# Mutating a minibinder against a fungal DUF866 protein

The target was a DUF866-domain-containing protein from Mucoromycota, and its sequence here may represent a single domain.

Target sequence: MVKLGLYIKAELENVTDLIPAEDYEWHFKIECTSCHEVDESWISFNQHDEYEMNSSRGSANLVMRCKFCKRDMNAKFDSSFKIKKYDVEENNKFQKIAQFDCRSLELVDFEPRDTWICKGADSDTVFEDVDLITDEWVGYDEKSGMPVSISNIEVNFIKEK

Starting binder, an 88-residue miniprotein: DEERIIRKLIRAIIRFLKRKFPGASIEELRIVIMEVEIERKRKDGDDRKGKDKFKVIVRFREDGKPRVYRFQVQPSLRKLFRRFLRRQ

Folding the sequences together gives this model.
């Protein structure tokens, strides 16, 4: 079992505390660690749906077989790491937002579709309908009187101990 | 004041475009509204999470060449942008 940290880098303007919504569906590309094939399709899972694993006791958020070599694979959210907000105090730097326990697979790409939540950097305005599928999201904070934006999302995966 | 808000948003868009495309010319910048798209999954689960989407297309020139850039925009700003475009 391998622990993977998901890190993102974003350019925030006048917003902070960027985090996926509670019911967020996480979309990844995966690589089988046995045959090293990468599925061209986006594979998704979430924090709430669990499935029984075939080859061990317990459950995972993703249970599947490699479509190339038929190896059993699974992934789940690591309970020791709560999903973490992206903070403007470390703007334009990679920050860890999630951690996963992976068996026989690696997560190799992440697509931050909808829906995300953030707040005004200097206000209590909450933005609940943030879609990050493209390179730039723009809004307006009526309390601060400032335009807001999120842009230039980059993704990195790091193996953890 | 809606006029003040839209002017701030246009200036922010222009700043972004000049940062991303240093040769951008804003003299004939044109904003076109993308259609609102509501994506609702068929529910047999409850997927009432379908959300309005609002996109703004900006046409401009970079070193004499036509360019198009698409922004995802907070949906609540749709009426503001539509009123602005009608005045042009």
């Amino acid at each position: 079992m391998v622990k993977l940290g998901l890190y993102i880098k974003a350019e925030l303007e006048n917003v902070t505390d960027l985090i996926p919504a509670e019911d967020y569906e996480w979309h990844f590309k995966i690589e089988c660690t046995s045959c090293h094939e990468v599925d061209e399709s986006w594979i998704s899972f979430n924090q709430h749906d669990e499935y029984e694993m075939n080859s061990s006791r317990g459950s995972a958020n993703l249970v599947m077989r490699c479509k190339f070599c038929k190896r059993d694979m699974n992934a789940k959210f690591d309970s020791s790491f709560k999903i973490k907000k992206y903070d403007v105090e470390e703007n334009n730097k990679f920050q860890k937002i999630a951690q996963f326990d992976c068996r026989s697979l690696e997560l190799v790409d992440f697509e931050p579709r909808d829906t995300w939540i953030c707040k005004g950097a200097d206000s209590d305005t909450v933005f609940e309908d943030v879609d990050l599928i493209t390179d730039e999201w723009v809004g307006y904070d009526e309390k601060s009187g400032m335009p807001v934006s999120i842009s230039n999302i980059e993704v990195n995966f790091i193996k953890e101990k | 004041d809606e006029e003040r808000i839209i002017r701030k948003l246009i200036r922010a868009i222009i700043r972004f475009l000049k940062r991303k495309f240093p040769g951008a010319s804003i003299e004939e910048l044109r904003i076109v509204i993308m259609e609102v798209e509501i994506e609702r999954k068929r529910k047999d689960g409850d997927d009432r999470k379908g959300k309005d989407k609002f996109k703004v297309i900006v046409r401009f020139r970079e070193d004499g060449k036509p360019r198009v850039y698409r922004f995802q925009v907070q949906p609540s700003l749709r009426k503001l942008f539509r009123r602005f475009l009608r005045r042009q």

The site lay along an exposed target strand running from Glu136 to Tyr140. Pro147, Ser149, Ser151, Glu11 and Glu13 sat to one side, and loops bearing Asp114, Asp129 and Asp131 to the other. The starting binder paired its strand 3 with the exposed strand, with helices 1 and 2 alongside and strand 2 facing the loops.

All structures and binding effects described here came from computation, not experiment. In each round, a script mutated the best design so far.

## Around target Tyr140

In round 1, K51R+L77T, placed in the starting design, shifted predicted binding sharply for the worse. Binder Lys51, in strand 2, had formed a salt bridge with target Asp129, while Leu77, in helix 2, had rested against target Gly139 and Tyr140. Arginine keeps the charge, whereas threonine shortens a hydrophobic side chain and suits helices less well. The variant could not be reliably placed on the target, and the two effects could not be separated.

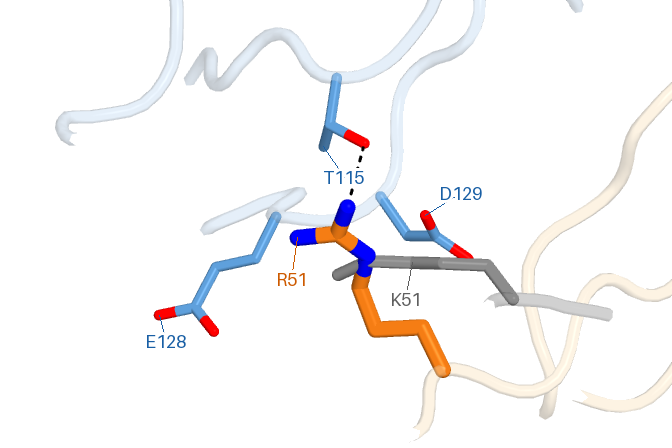
K51R near target Thr115, Glu128 and Asp129, with the old side chain gray, the new one orange and target residues blue, as in all close-ups. In every panel, a dashed line is a polar contact in that particular model; the description keeps to bonds found in a majority of the models.

With L77N in round 2, recognition of the target was predicted to deteriorate. No dependable binding arrangement emerged, but this mutation stood alone. Asparagine is about the size of leucine and much more polar, which suggested that the surface at target Gly139 and Tyr140 preferred a nonpolar partner.

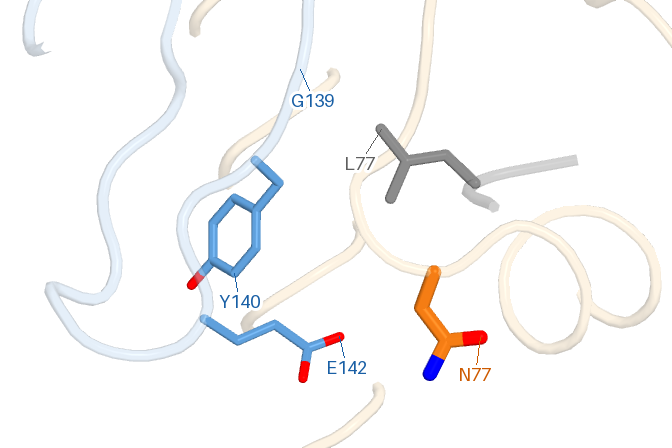
L77N beside target Gly139, Tyr140 and Glu142, with the variant overlaid on the earlier design's pose.

In round 3, the computed effect of K8F+K49N on binding was a reduction. Binder Lys8, in helix 1, had lain against target Pro147 and hydrogen-bonded to the backbone of Gly145, while Lys49, in a loop, had no lasting partner. Phenylalanine cannot donate that hydrogen bond, but with two mutations and an uncertain complex, the cause remained open.

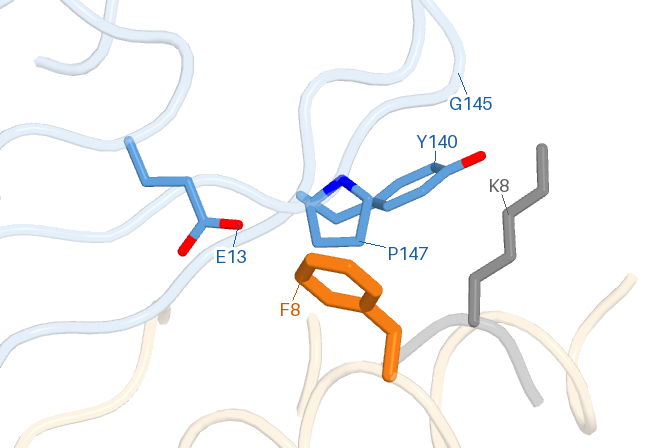
K8F among target Glu13, Tyr140, Gly145 and Pro147.

The predicted outcome of K49R+Q74N in round 4 was a loss of engagement. Binder Gln74, just past strand 3, had touched target Phe127 and Gly139, paired its backbone with Val138 and hydrogen-bonded to the backbone of Tyr140. Asparagine offers the same amide on a shorter arm and may have fallen short, although the model was too uncertain to show this. The starting design remained in place.

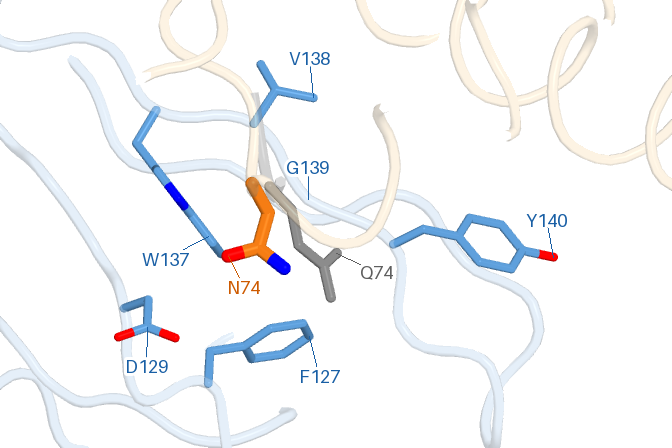
Q74N near target Phe127, Asp129 and the stretch from Trp137 to Tyr140.

## The paired strand and helix 1

Bearing Q72N in round 5, the binder was predicted to bind more strongly. Binder Gln72, in strand 3, had leaned on target Thr134 and Trp137 while pairing its backbone with Glu136 and Val138. Asn72 kept the pairing and the Trp137 contact, and added hydrogen bonds to the backbone of target Asp131, Ile133 and Glu136. The shorter amide apparently fitted this turn in the target chain. Binder Tyr69 also gained a hydrogen bond to target Glu136, while binder Lys20 lost its salt bridge to Asp135. Q72N was carried forward.

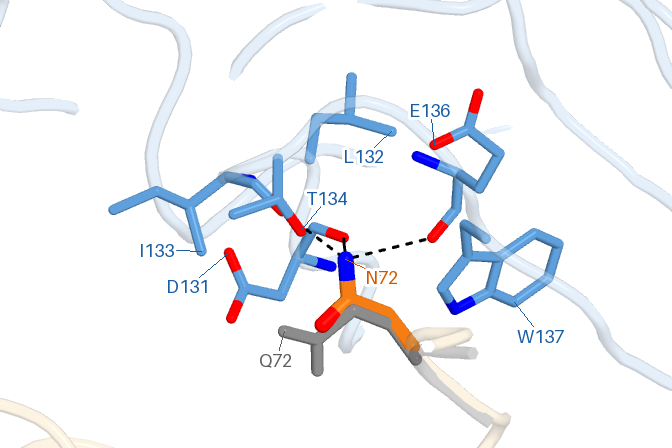
Q72N against target Asp131 through Thr134, Glu136 and Trp137.

In round 6, the A12L+K79R variant's predicted affinity rose above the best design so far. Binder Ala12, in helix 1, had reached only target Pro147, whereas Leu12 spread across Val138, Pro147 and Ser149. Position 79, in helix 2, made no persistent contact with either side chain. Better coverage of a largely nonpolar patch was the likelier explanation, though leucine was never tested alone. Both mutations were kept.

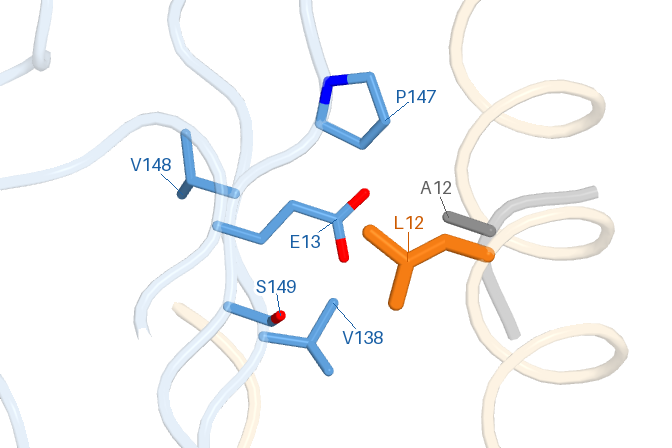
A12L over target Glu13, Val138, Pro147, Val148 and Ser149.

## Helix 2 and the acidic loops

R11Y+L77F, introduced in round 7, shifted modelled binding very unfavorably. Binder Arg11, in helix 1, had no regular target partner, while Leu77 had covered target Gly139 and Tyr140. The variant found no convincing position. Phenylalanine is hydrophobic but bulkier and flatter than leucine, so shape may have mattered as well as polarity, although Tyr11 could have contributed.

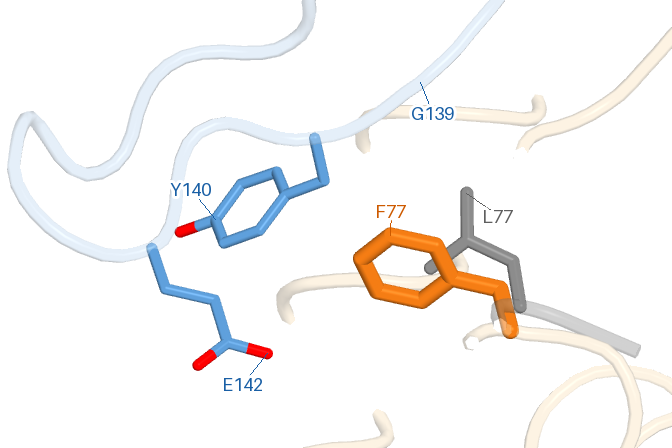
L77F beside target Gly139, Tyr140 and Glu142.

With P75Y+L77F in round 8, recognition was expected to deteriorate severely. Binder Pro75, at the start of helix 2, had only grazed target Asp129, but its ring may have helped set the local backbone shape. Again the complex was unresolved. Phe77 was common to this loss and the previous one, which made it a suspect without isolating it.

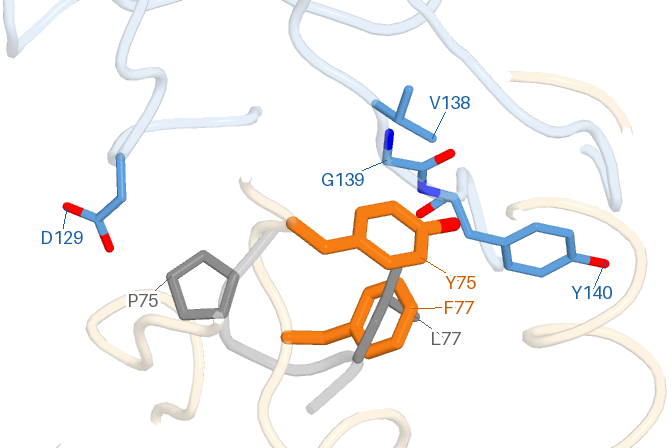
L77F and P75Y near target Asp129, Val138, Gly139 and Tyr140, with the variant overlaid on the earlier design's pose.

In round 9, the predicted effect of K51H+K53R, judged against the best design so far, was neutral. Binder Lys51 had by then been hydrogen-bonding to target Thr115, and His51 rested against it instead. Position 53, also in strand 2, traded a salt bridge with target Asp131 for one with Asp114. These acidic loops seemed to accept alternative pairings. Neither mutation was retained.

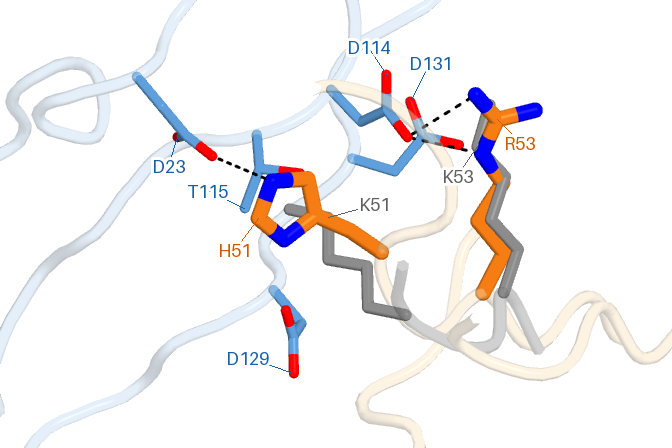
K51H and K53R near target Asp23, Asp114, Thr115, Asp129 and Asp131, with the old binder overlaid on the new pose.

The computed outcome of R70E+Q74N in round 10 was a large loss. Binder Arg70, in strand 3, had merely brushed target Thr134, but glutamate put a negative charge near an already acidic surface. Asn74 again shortened the side chain that had lain by target Phe127 and Gly139. Repulsion and lost reach were both plausible, and no trustworthy complex was available to distinguish them.

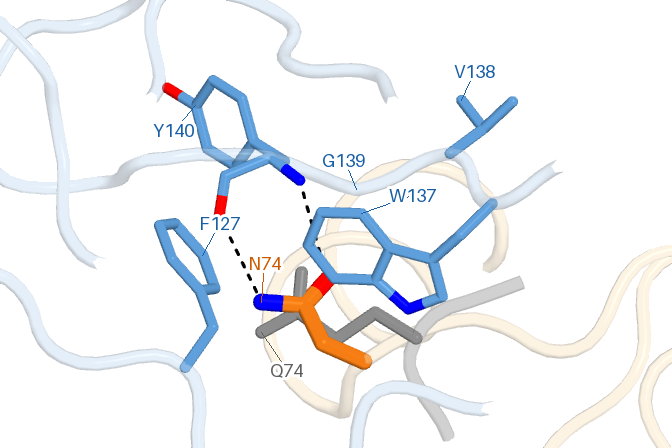
Q74N near target Phe127 and the stretch from Trp137 to Tyr140.

## Along target Glu136 and Val138

Carrying R15K+F71V in round 11, the binder held the target more strongly in the prediction. Position 15, in helix 1, kept its salt bridge to target Glu13. In strand 3, Phe71 had touched target Val138, whereas Val71 touched Glu136. Binder Phe16 gained contact with target Val138 and Ser149, and Arg19 hydrogen-bonded to Ser151, though Leu12 left Pro147. The smaller, strand-favoring valine may have let helix 1 settle differently, but the gain belonged to the pair. Both were carried forward.

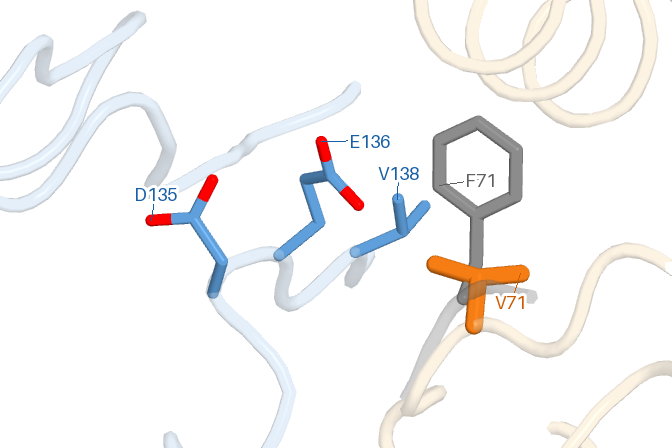
F71V beside target Asp135, Glu136 and Val138.

In round 12, the N72Q+S76A variant's affinity was predicted to stay about level. Binder Gln72 preserved the strand pairing and lay against target Asp131, Ile133 and Thr134, without the additional hydrogen bonds of Asn72. Position 76, in helix 2, held no stable contact before or after. Asparagine's earlier advantage may have depended on its surroundings, or helix-favoring alanine may have compensated. The variant was not adopted.

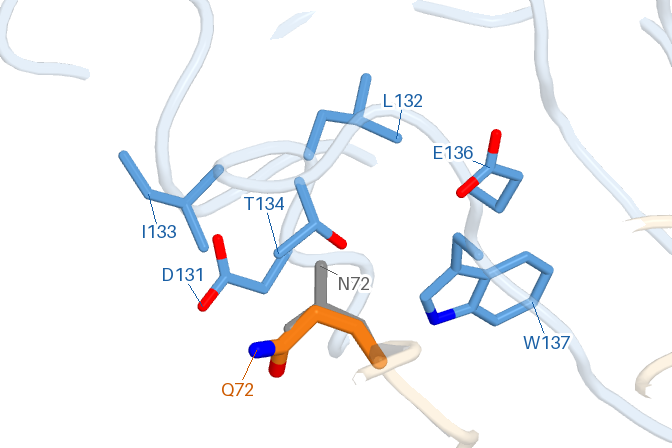
N72Q against target Asp131 through Thr134, Glu136 and Trp137.

R19S+Y69H, placed in the best design so far in round 13, shifted predicted binding unfavorably. Binder Arg19, in helix 1, had formed a salt bridge with target Glu11 and a hydrogen bond with Ser151, and the short serine reached neither. In strand 3, His69 kept the hydrogen bond to target Glu136 but lacked tyrosine's packing against it. Either loss could have accounted for the decline.

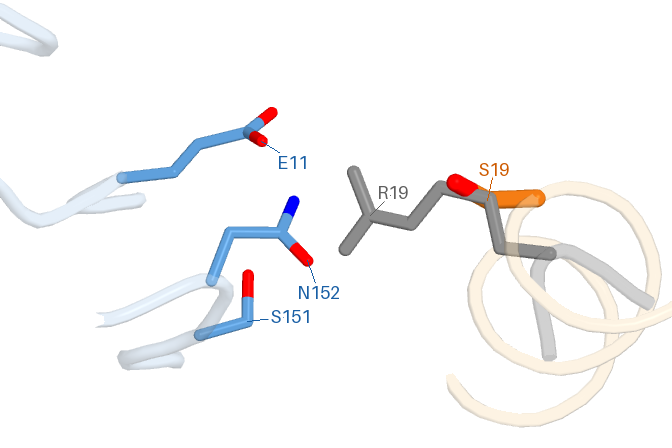
R19S near target Glu11, Ser151 and Asn152.

With K20N+N72Y in round 14, modelled recognition weakened. Binder Lys20, in helix 1, had been salt-bridged to target Glu136, and Asn20 offered only a hydrogen bond. Tyr72 lay on target Ile133 and Thr134 but lost asparagine's hydrogen-bond network, including the backbone pairing with Glu136. Both amides had preserved that pairing, suggesting that the ring fitted poorly, although the lost charge could also have mattered.

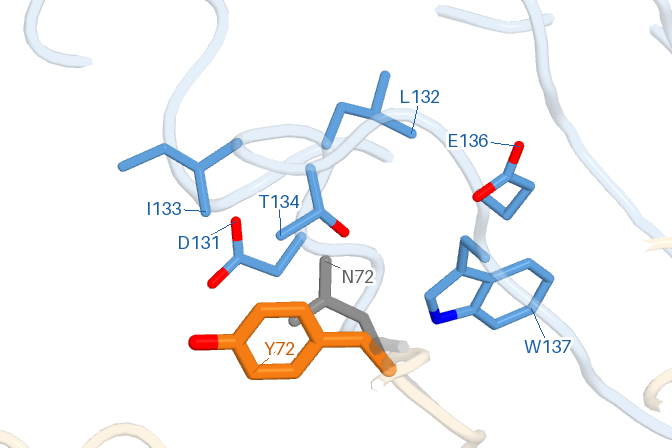
N72Y against target Asp131 through Thr134, Glu136 and Trp137.

In round 15, the predicted effect of R70H+Q74R on binding was a steep reduction. Binder His70 lost the faint touch on target Thr134. Arg74 gained a salt bridge with target Asp129 but gave up the Gly139 contact and the hydrogen bond to the Tyr140 backbone. Binder Asn72 also lost a hydrogen bond to the Glu136 backbone. Together with the asparagine variants, this suggested that glutamine's particular fit mattered more than an added charge pair.

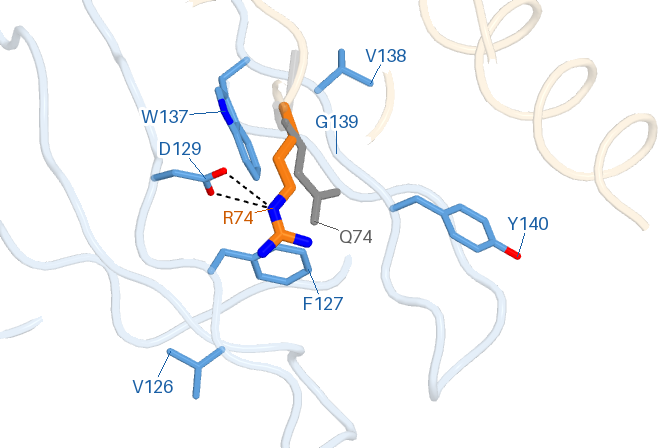
Q74R near target Val126, Phe127, Asp129 and the stretch from Trp137 to Tyr140.

## The face of helix 1

The computed outcome of K8H+F16N in round 16 was essentially no change. Binder His8 stayed on target Pro147 without the hydrogen bond to Gly145, so that bond alone probably did not explain round 3. Phe16 had covered target Glu136, Val138, Ser149 and Ser151, while Asn16 only hydrogen-bonded to Ser149. New contacts from binder Leu9 to target Gly139 and Pro147 may have offset the losses. Neither mutation was kept.

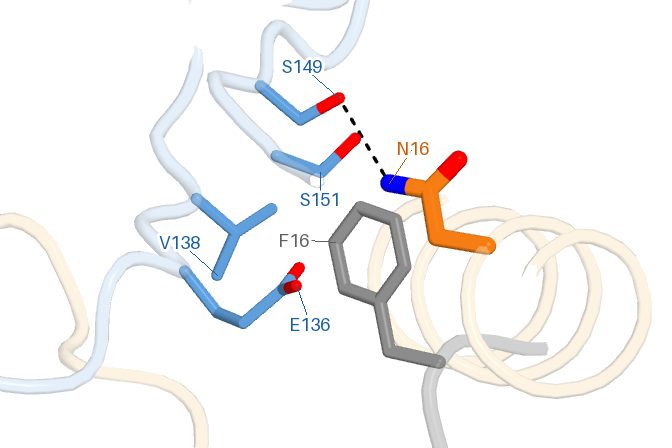
F16N over target Glu136, Val138, Ser149 and Ser151.

Bearing F16W+P75Q in round 17, the binder was predicted to bind far less strongly. Binder Trp16 kept phenylalanine's partners and added target Trp137, yet binder Lys8 came off Pro147, Val71 left Glu136, and Arg19 lost its bond to Ser151. Gln75 lost proline's contact with target Asp129. The larger ring may have displaced its neighbors, or removing proline may have loosened the start of helix 2.

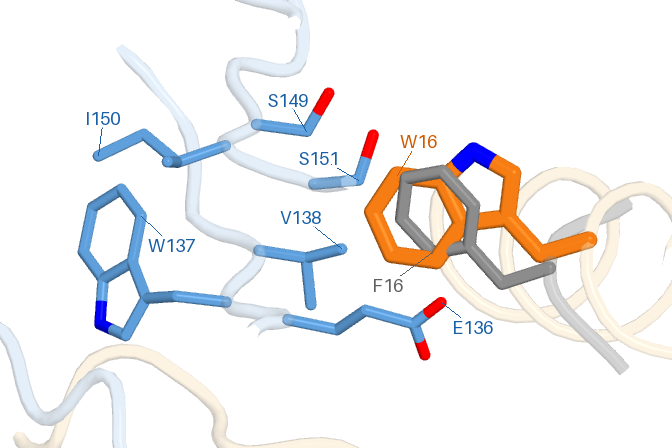
F16W over target Glu136, Trp137, Val138, Ser149, Ile150 and Ser151.

## The assembled interface

The best design overall came from round 11 and carried A12L+R15K+F71V+Q72N+K79R. Its predicted binding was far better than that of the start, and its interface was modelled with confidence.

Final sequence: DEERIIRKLIRLIIKFLKRKFPGASIEELRIVIMEVEIERKRKDGDDRKGKDKFKVIVRFREDGKPRVYRVNVQPSLRRLFRRFLRRQ

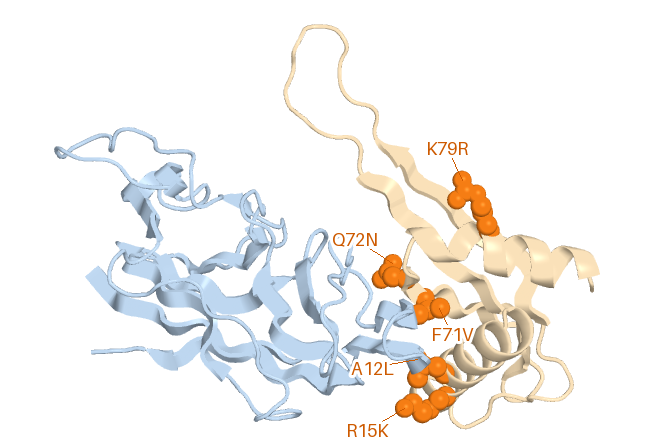
The whole final complex, with the target pale blue, the binder pale orange and side chains that differ from the start as orange spheres.

The predictions favored an interface built on backbone pairing with target Glu136 and Val138, with an amide at binder position 72 (asparagine, though glutamine was tolerated) and glutamine at 74. They favored leucine at 77 against target Gly139 and Tyr140, and, as parts of paired mutations, leucine at 12 and a compact valine at 71. Binder Phe16 covered the neighboring strands, but an aromatic there did not appear essential. Around the edges, the favored design set basic residues at 15, 19, 20 and 53 against the target's acids, with Tyr69 on target Glu136.

The predictions argued most directly against a polar replacement for binder Leu77. On the weaker evidence of paired mutations, they also disfavored replacing Gln74, Pro75 or Arg70, removing the charges at 19 and 20, and introducing bulkier aromatics at 8, 16, 72 or 77.